Mutating a minibinder against a DUF4440 protein

The starting design is a 64-residue minibinder whose two helices lie against the strands of a DUF4440 domain-containing protein from Burkholderiaceae, with its C-terminal tail tucked in nearby. Every structure and binding outcome here is a computed prediction, not a measurement.

Target: MNHASVKSAVDALEQQRCDATVSEDLLTLASLLDDDLTFVHSSGYVHDKPEYLTFLSDKIKTHKIVRAQSLAYQFLPELVITTGQLEQWLQRRSDGSEINIRALVTQVWIKRETGWKLLYLHSGRLSD

Starting design: QNFLSPLTAAQIIAALYRRLRRRDGGDGADAAAAAVIAYLRSLRRLQRRLNRASSDSDSDDAAI

Each trial mutates the incumbent, the best design so far, and is compared with it.

Trial 1. The binder gets serine in place of Leu4, phenylalanine in place of Ala9 and tyrosine in place of Arg44. Leu4's backbone hydrogen-bonds to target His122, which Ala9 grazes, while Arg44 hydrogen-bonds to target Asp36, Leu37 and Thr38. Predicted binding is far weaker. No reliable pose emerges, and losing arginine's bonds is one plausible cause.

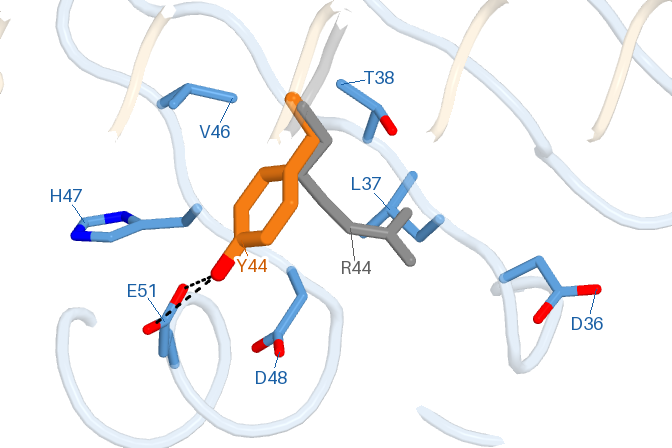
Tyrosine in place of Arg44 near target Asp36, Leu37 and Thr38, with the old side chain gray, the new orange and the target's residues blue. The close-ups each come from a single predicted structure, whose polar contacts are dashed; the description keeps to bonds found in a majority of the models.

Trial 2. Histidine goes in place of Leu4, lysine in place of Arg21, which rests on target Pro77, and tyrosine in place of Arg41, which salt-bridges target Asp36. The variant scores far below the incumbent. His4 keeps the backbone bond, but Lys21 only brushes Pro77 and Tyr41 finds no lasting partner. The lost charge pair probably contributes.

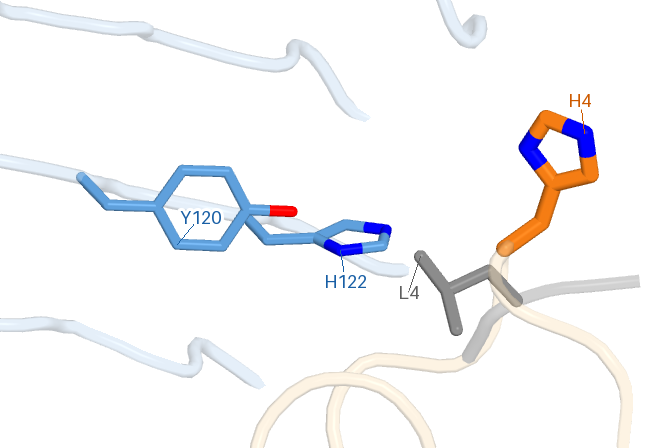
Histidine in place of Leu4, with target Tyr120 and His122.

Trial 3. This variant has leucine in place of Ala9, tryptophan in place of Asp30, which sits near the like-charged target Glu78, and glutamate in place of Arg41, Asp36's partner. Predicted binding weakens. Leu9 packs against target Tyr120 and His122, and Trp30 against Glu78, but Glu41 turns an attraction into a repulsion, which may outweigh both.

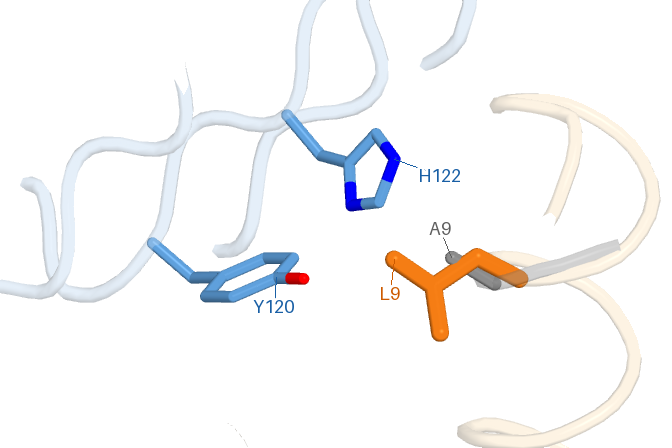
Leucine in place of Ala9, with target Tyr120 and His122.

Trial 4. The mutations are proline in place of Leu4 and arginine in place of Asn51, which touches target Tyr45 and bonds to Val46's backbone. The result scores level with the incumbent, which stays. Pro4 preserves the backbone bond and Arg51 hydrogen-bonds to Tyr45, apparently an even trade.

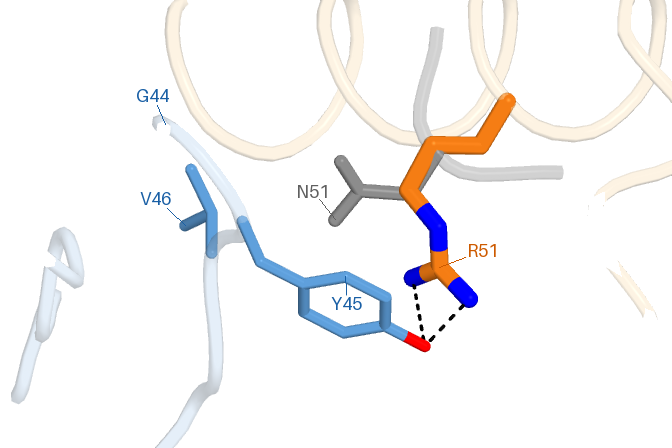
Arginine in place of Asn51, with target Gly44, Tyr45 and Val46.

Trial 5. Next come lysine in place of Pro6, which nestles against target Leu104 and His122 through Gly124, and asparagine in place of Arg18, which reaches target Gln74 and Leu76. Predicted binding is much weaker. There is no trustworthy pose to inspect, though a long, charged lysine seems ill suited to proline's snug site.

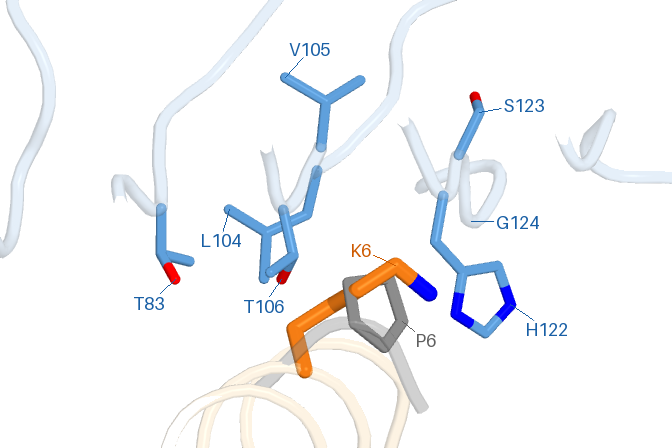
Lysine in place of Pro6, with target Leu104, Thr106 and His122 through Gly124.

Trial 6. The binder takes glutamine in place of Arg18, asparagine in place of Ala33, which touches target Glu78, and histidine in place of Leu40, which lies on target Leu119 and Tyr120. It scores well below the incumbent. Asn33 bonds to target Arg112, but Gln18 loses Gln74 and His40 shifts to target Thr38 and Val46. Leaving that hydrophobic patch is probably costly.

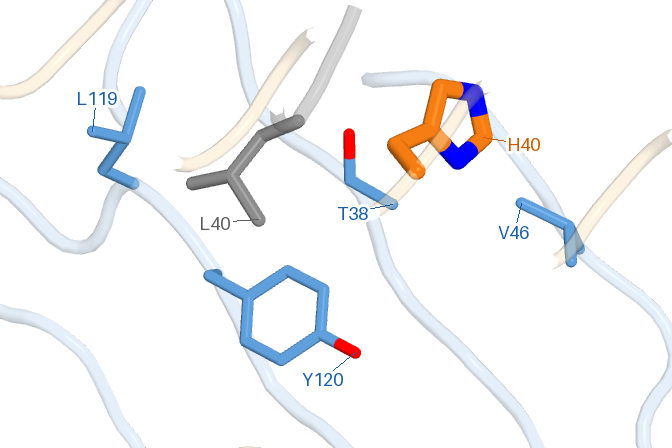
Histidine in place of Leu40, with target Thr38, Val46, Leu119 and Tyr120.

Trial 7. Here the binder has threonine in place of Ala14, which skims target Gln74, Leu76 and Ile81, lysine in place of Arg21 beside Pro77, and threonine in place of Arg48, which salt-bridges target Asp48 and Glu51. Predicted binding is weaker. All three replacements make only glancing contact, and the vanished salt bridges are a likely reason.

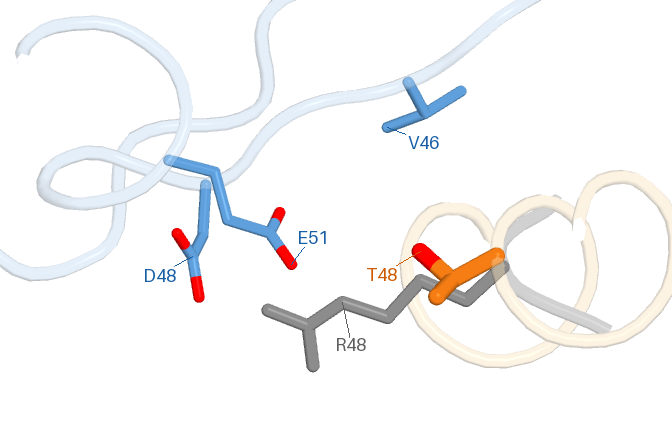
Threonine in place of Arg48, with target Val46, Asp48 and Glu51.

Trial 8. This trial puts asparagine in place of Ala9, isoleucine in place of Tyr17 and tyrosine in place of Ile64. Tyr17 covers target Leu76, Pro77 and Leu79, and Ile64 contacts target Ile60 and Ile99. The variant lands far below the incumbent. With no dependable pose, contacts cannot explain the drop.

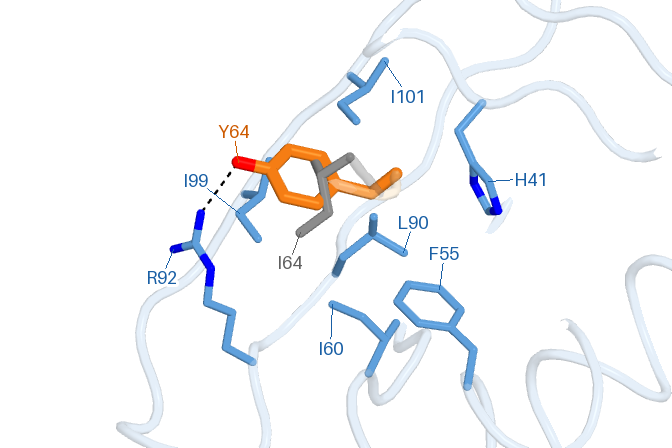
Tyrosine in place of Ile64, with target Phe55, Ile60, Leu90 and Ile99.

Trial 9. Histidine goes in place of Tyr17, and phenylalanine in place of both Ala62 and Ala63. Both alanines touch target Tyr45, and their backbones bond to target Ser43 and His41 respectively. Predicted binding is about the same, so the incumbent stays. His17 keeps tyrosine's partners, while Phe62 reaches target Phe55 and Phe63 meets target Ile60 and Leu90. New packing may offset the lost backbone bonds.

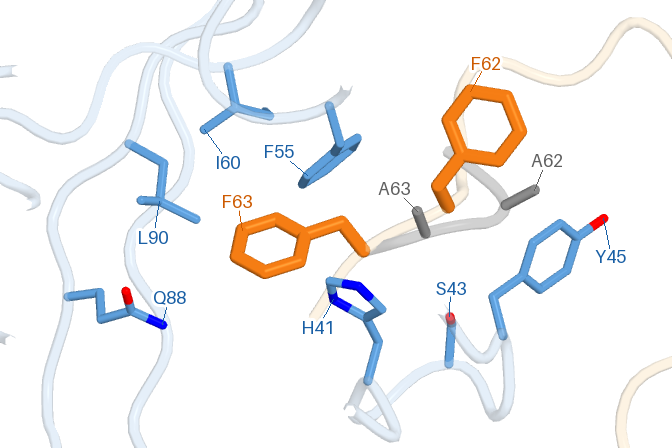
Phenylalanine in place of Ala62 and Ala63, with target Tyr45, Phe55, Ile60 and Leu90.

Trial 10. The pair tested is isoleucine in place of Leu16, which has no regular target contact, and tyrosine in place of Arg21, on target Pro77. This scores above the incumbent, and both mutations carry forward. Ile16 stays off the interface and Tyr21 packs against Pro77. Aromatic rings often stack well on proline, though neither mutation is tested alone.

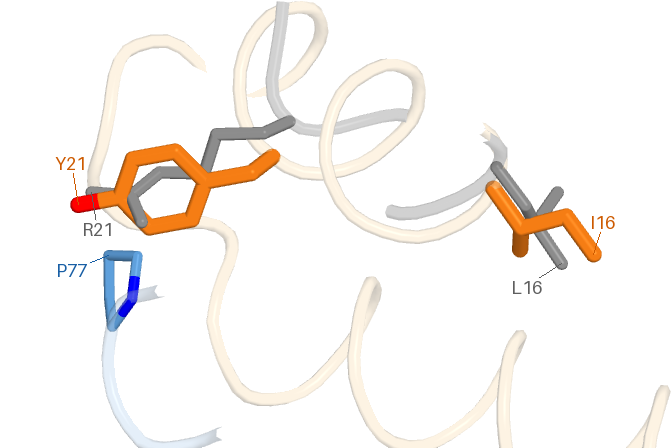
Tyrosine in place of Arg21 and isoleucine in place of Leu16, with target Pro77.

Trial 11. The new incumbent receives valine in place of Leu40, on target Leu119 and Tyr120, alanine in place of Gln47, on target Val46, and serine in place of Ala63, on target Tyr45 and Phe55. Predicted binding is weaker. Most contacts survive, but Ser63 loses Tyr45. Smaller or more polar side chains may cover these surfaces less well.

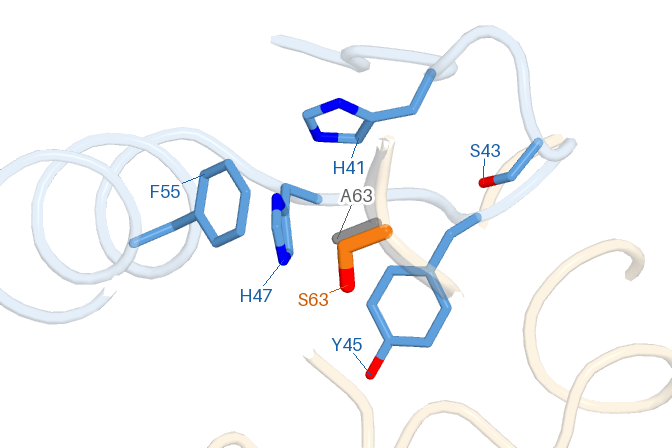
Serine in place of Ala63, with target His41, Tyr45 and Phe55.

Trial 12. The mutations are glycine in place of Ala9, now against target Tyr120, glutamine in place of Asn51, now bonded to target Gly44's backbone, and aspartate in place of Ser59, which has no stable partner. The variant scores below the incumbent. Gly9 loses contact, Gln51 keeps Tyr45 but drops the bond, and Asp59 remains unengaged. Glycine may also loosen the helix.

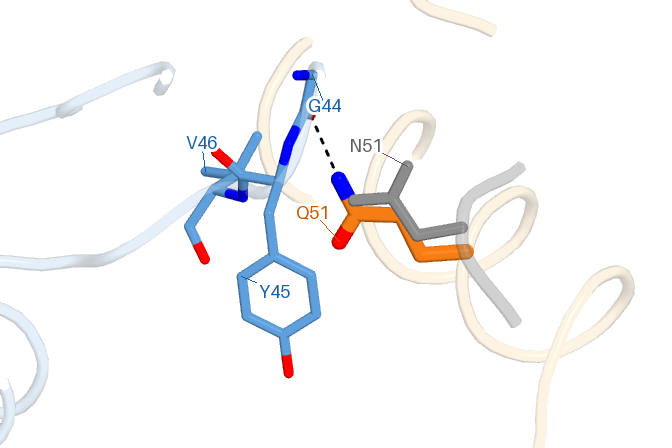
Glutamine in place of Asn51, with target Gly44, Tyr45 and Val46.

Trial 13. Helix 2 takes lysine in place of Ala33, which now grazes target Ile110, isoleucine in place of Leu40, on target Leu119 and Tyr120, and phenylalanine in place of Leu43, also on Tyr120. Predicted binding is stronger, and all three carry forward. Lys33 salt-bridges target Glu78 and bonds to Lys111's backbone. Ile40 adds target Thr38, and Phe43 settles on target Val40 and His122. Charge pairing and fuller packing plausibly share the credit.

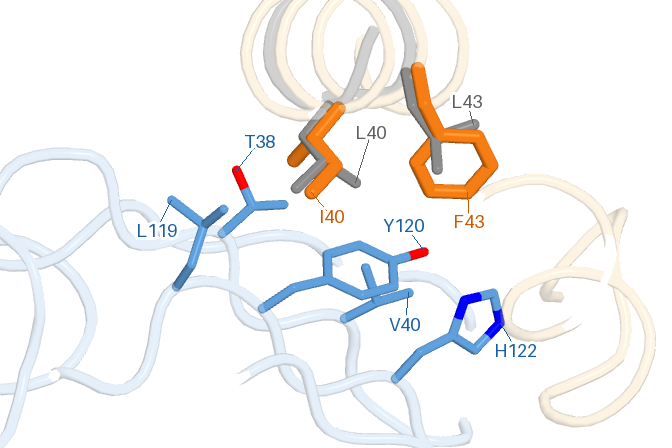
Isoleucine in place of Leu40 and phenylalanine in place of Leu43, with target Thr38, Val40, Leu119, Tyr120 and His122.

Trial 14. The binder gets proline in place of Ala29, on target Glu78, alanine in place of Asn51, bonded to target Gly44, and glutamine in place of Ile64, against target Ile60, Arg92 and Ile99. It scores far below the incumbent. The pose changes and none of the three holds a target contact. A polar residue may fail to anchor the tail.

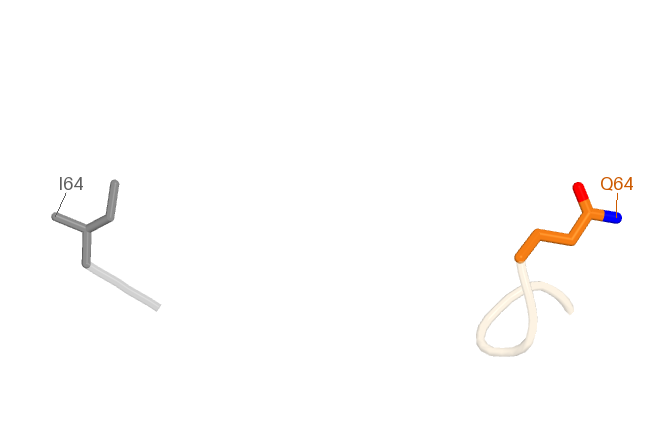
Glutamine in place of Ile64, with the old binder laid onto the new pose and no target residue close enough to draw.

Trial 15. Tyrosine goes in place of Phe43, on target Val40 and His122, alongside serine in place of Ala63 and glutamine in place of Ile64, both interface residues in the tail. Predicted binding is much weaker. In an altered pose, Tyr43 meets target Leu104 while Ser63 and Gln64 disengage, again suggesting that the tail needs nonpolar side chains.

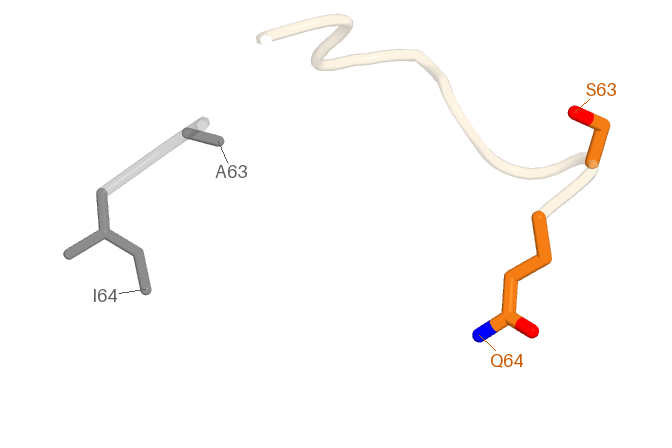
Glutamine in place of Ile64 and serine in place of Ala63, with the old binder laid onto the new pose and no target residue close enough to draw.

Trial 16. The tail takes phenylalanine in place of Ala62, on target Tyr45, and leucine in place of Ile64, on target Ile60, Arg92 and Ile99. Predicted binding hardly changes, and the incumbent stays. Phe62 keeps only its backbone bond to target Ser43, while Leu64 packs among target Phe55, Ile60, Leu90 and Ile101. Another aliphatic residue apparently serves here.

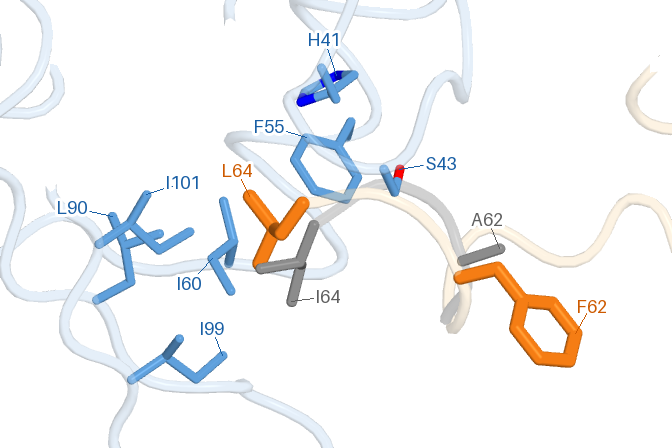
Leucine in place of Ile64 and phenylalanine in place of Ala62, with target Ser43, Phe55, Ile60, Leu90 and Ile101.

The best design comes from trial 13 and carries Ile16, Tyr21, Lys33, Ile40 and Phe43. It scores far above the start, with a confidently predicted interface.

Final design: QNFLSPLTAAQIIAAIYRRLYRRDGGDGADAAKAAVIAYIRSFRRLQRRLNRASSDSDSDDAAI

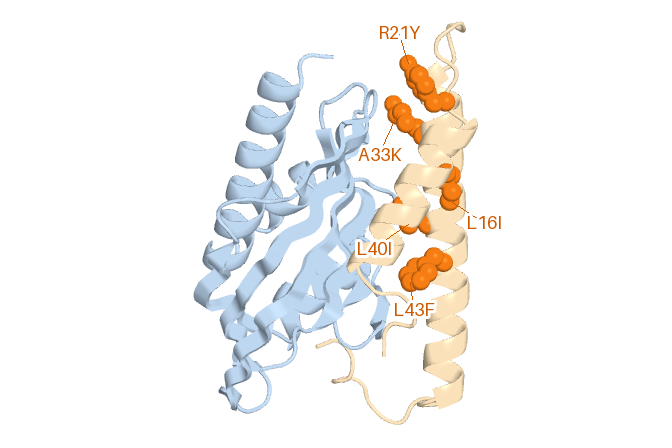
The final complex, with the target pale blue, the binder pale orange and side chains that differ from the start as orange spheres.

Because mutations come in groups, lessons about single positions remain inferences. The predictions favor nonpolar cover for the target's strands: binder Pro6 near Leu104, Ile13 on Ile81 and Val108, Ile40 on Leu119 and Tyr120, and Phe43 on Val40 and His122. Rings at binder positions 17 and 21 suit target Pro77, and isoleucine or leucine at binder position 64 suits the patch around target Ile60.

They also favor positive charge facing the target's acids, with binder Lys33 at Glu78, Arg41 at Asp36 and Arg48 at Glu51, plus Arg44 hydrogen-bonding to Thr38. They argue against removing those arginines, putting polar side chains at binder positions 40, 63 or 64, or replacing Ala9, since every variant that does so scores below its incumbent.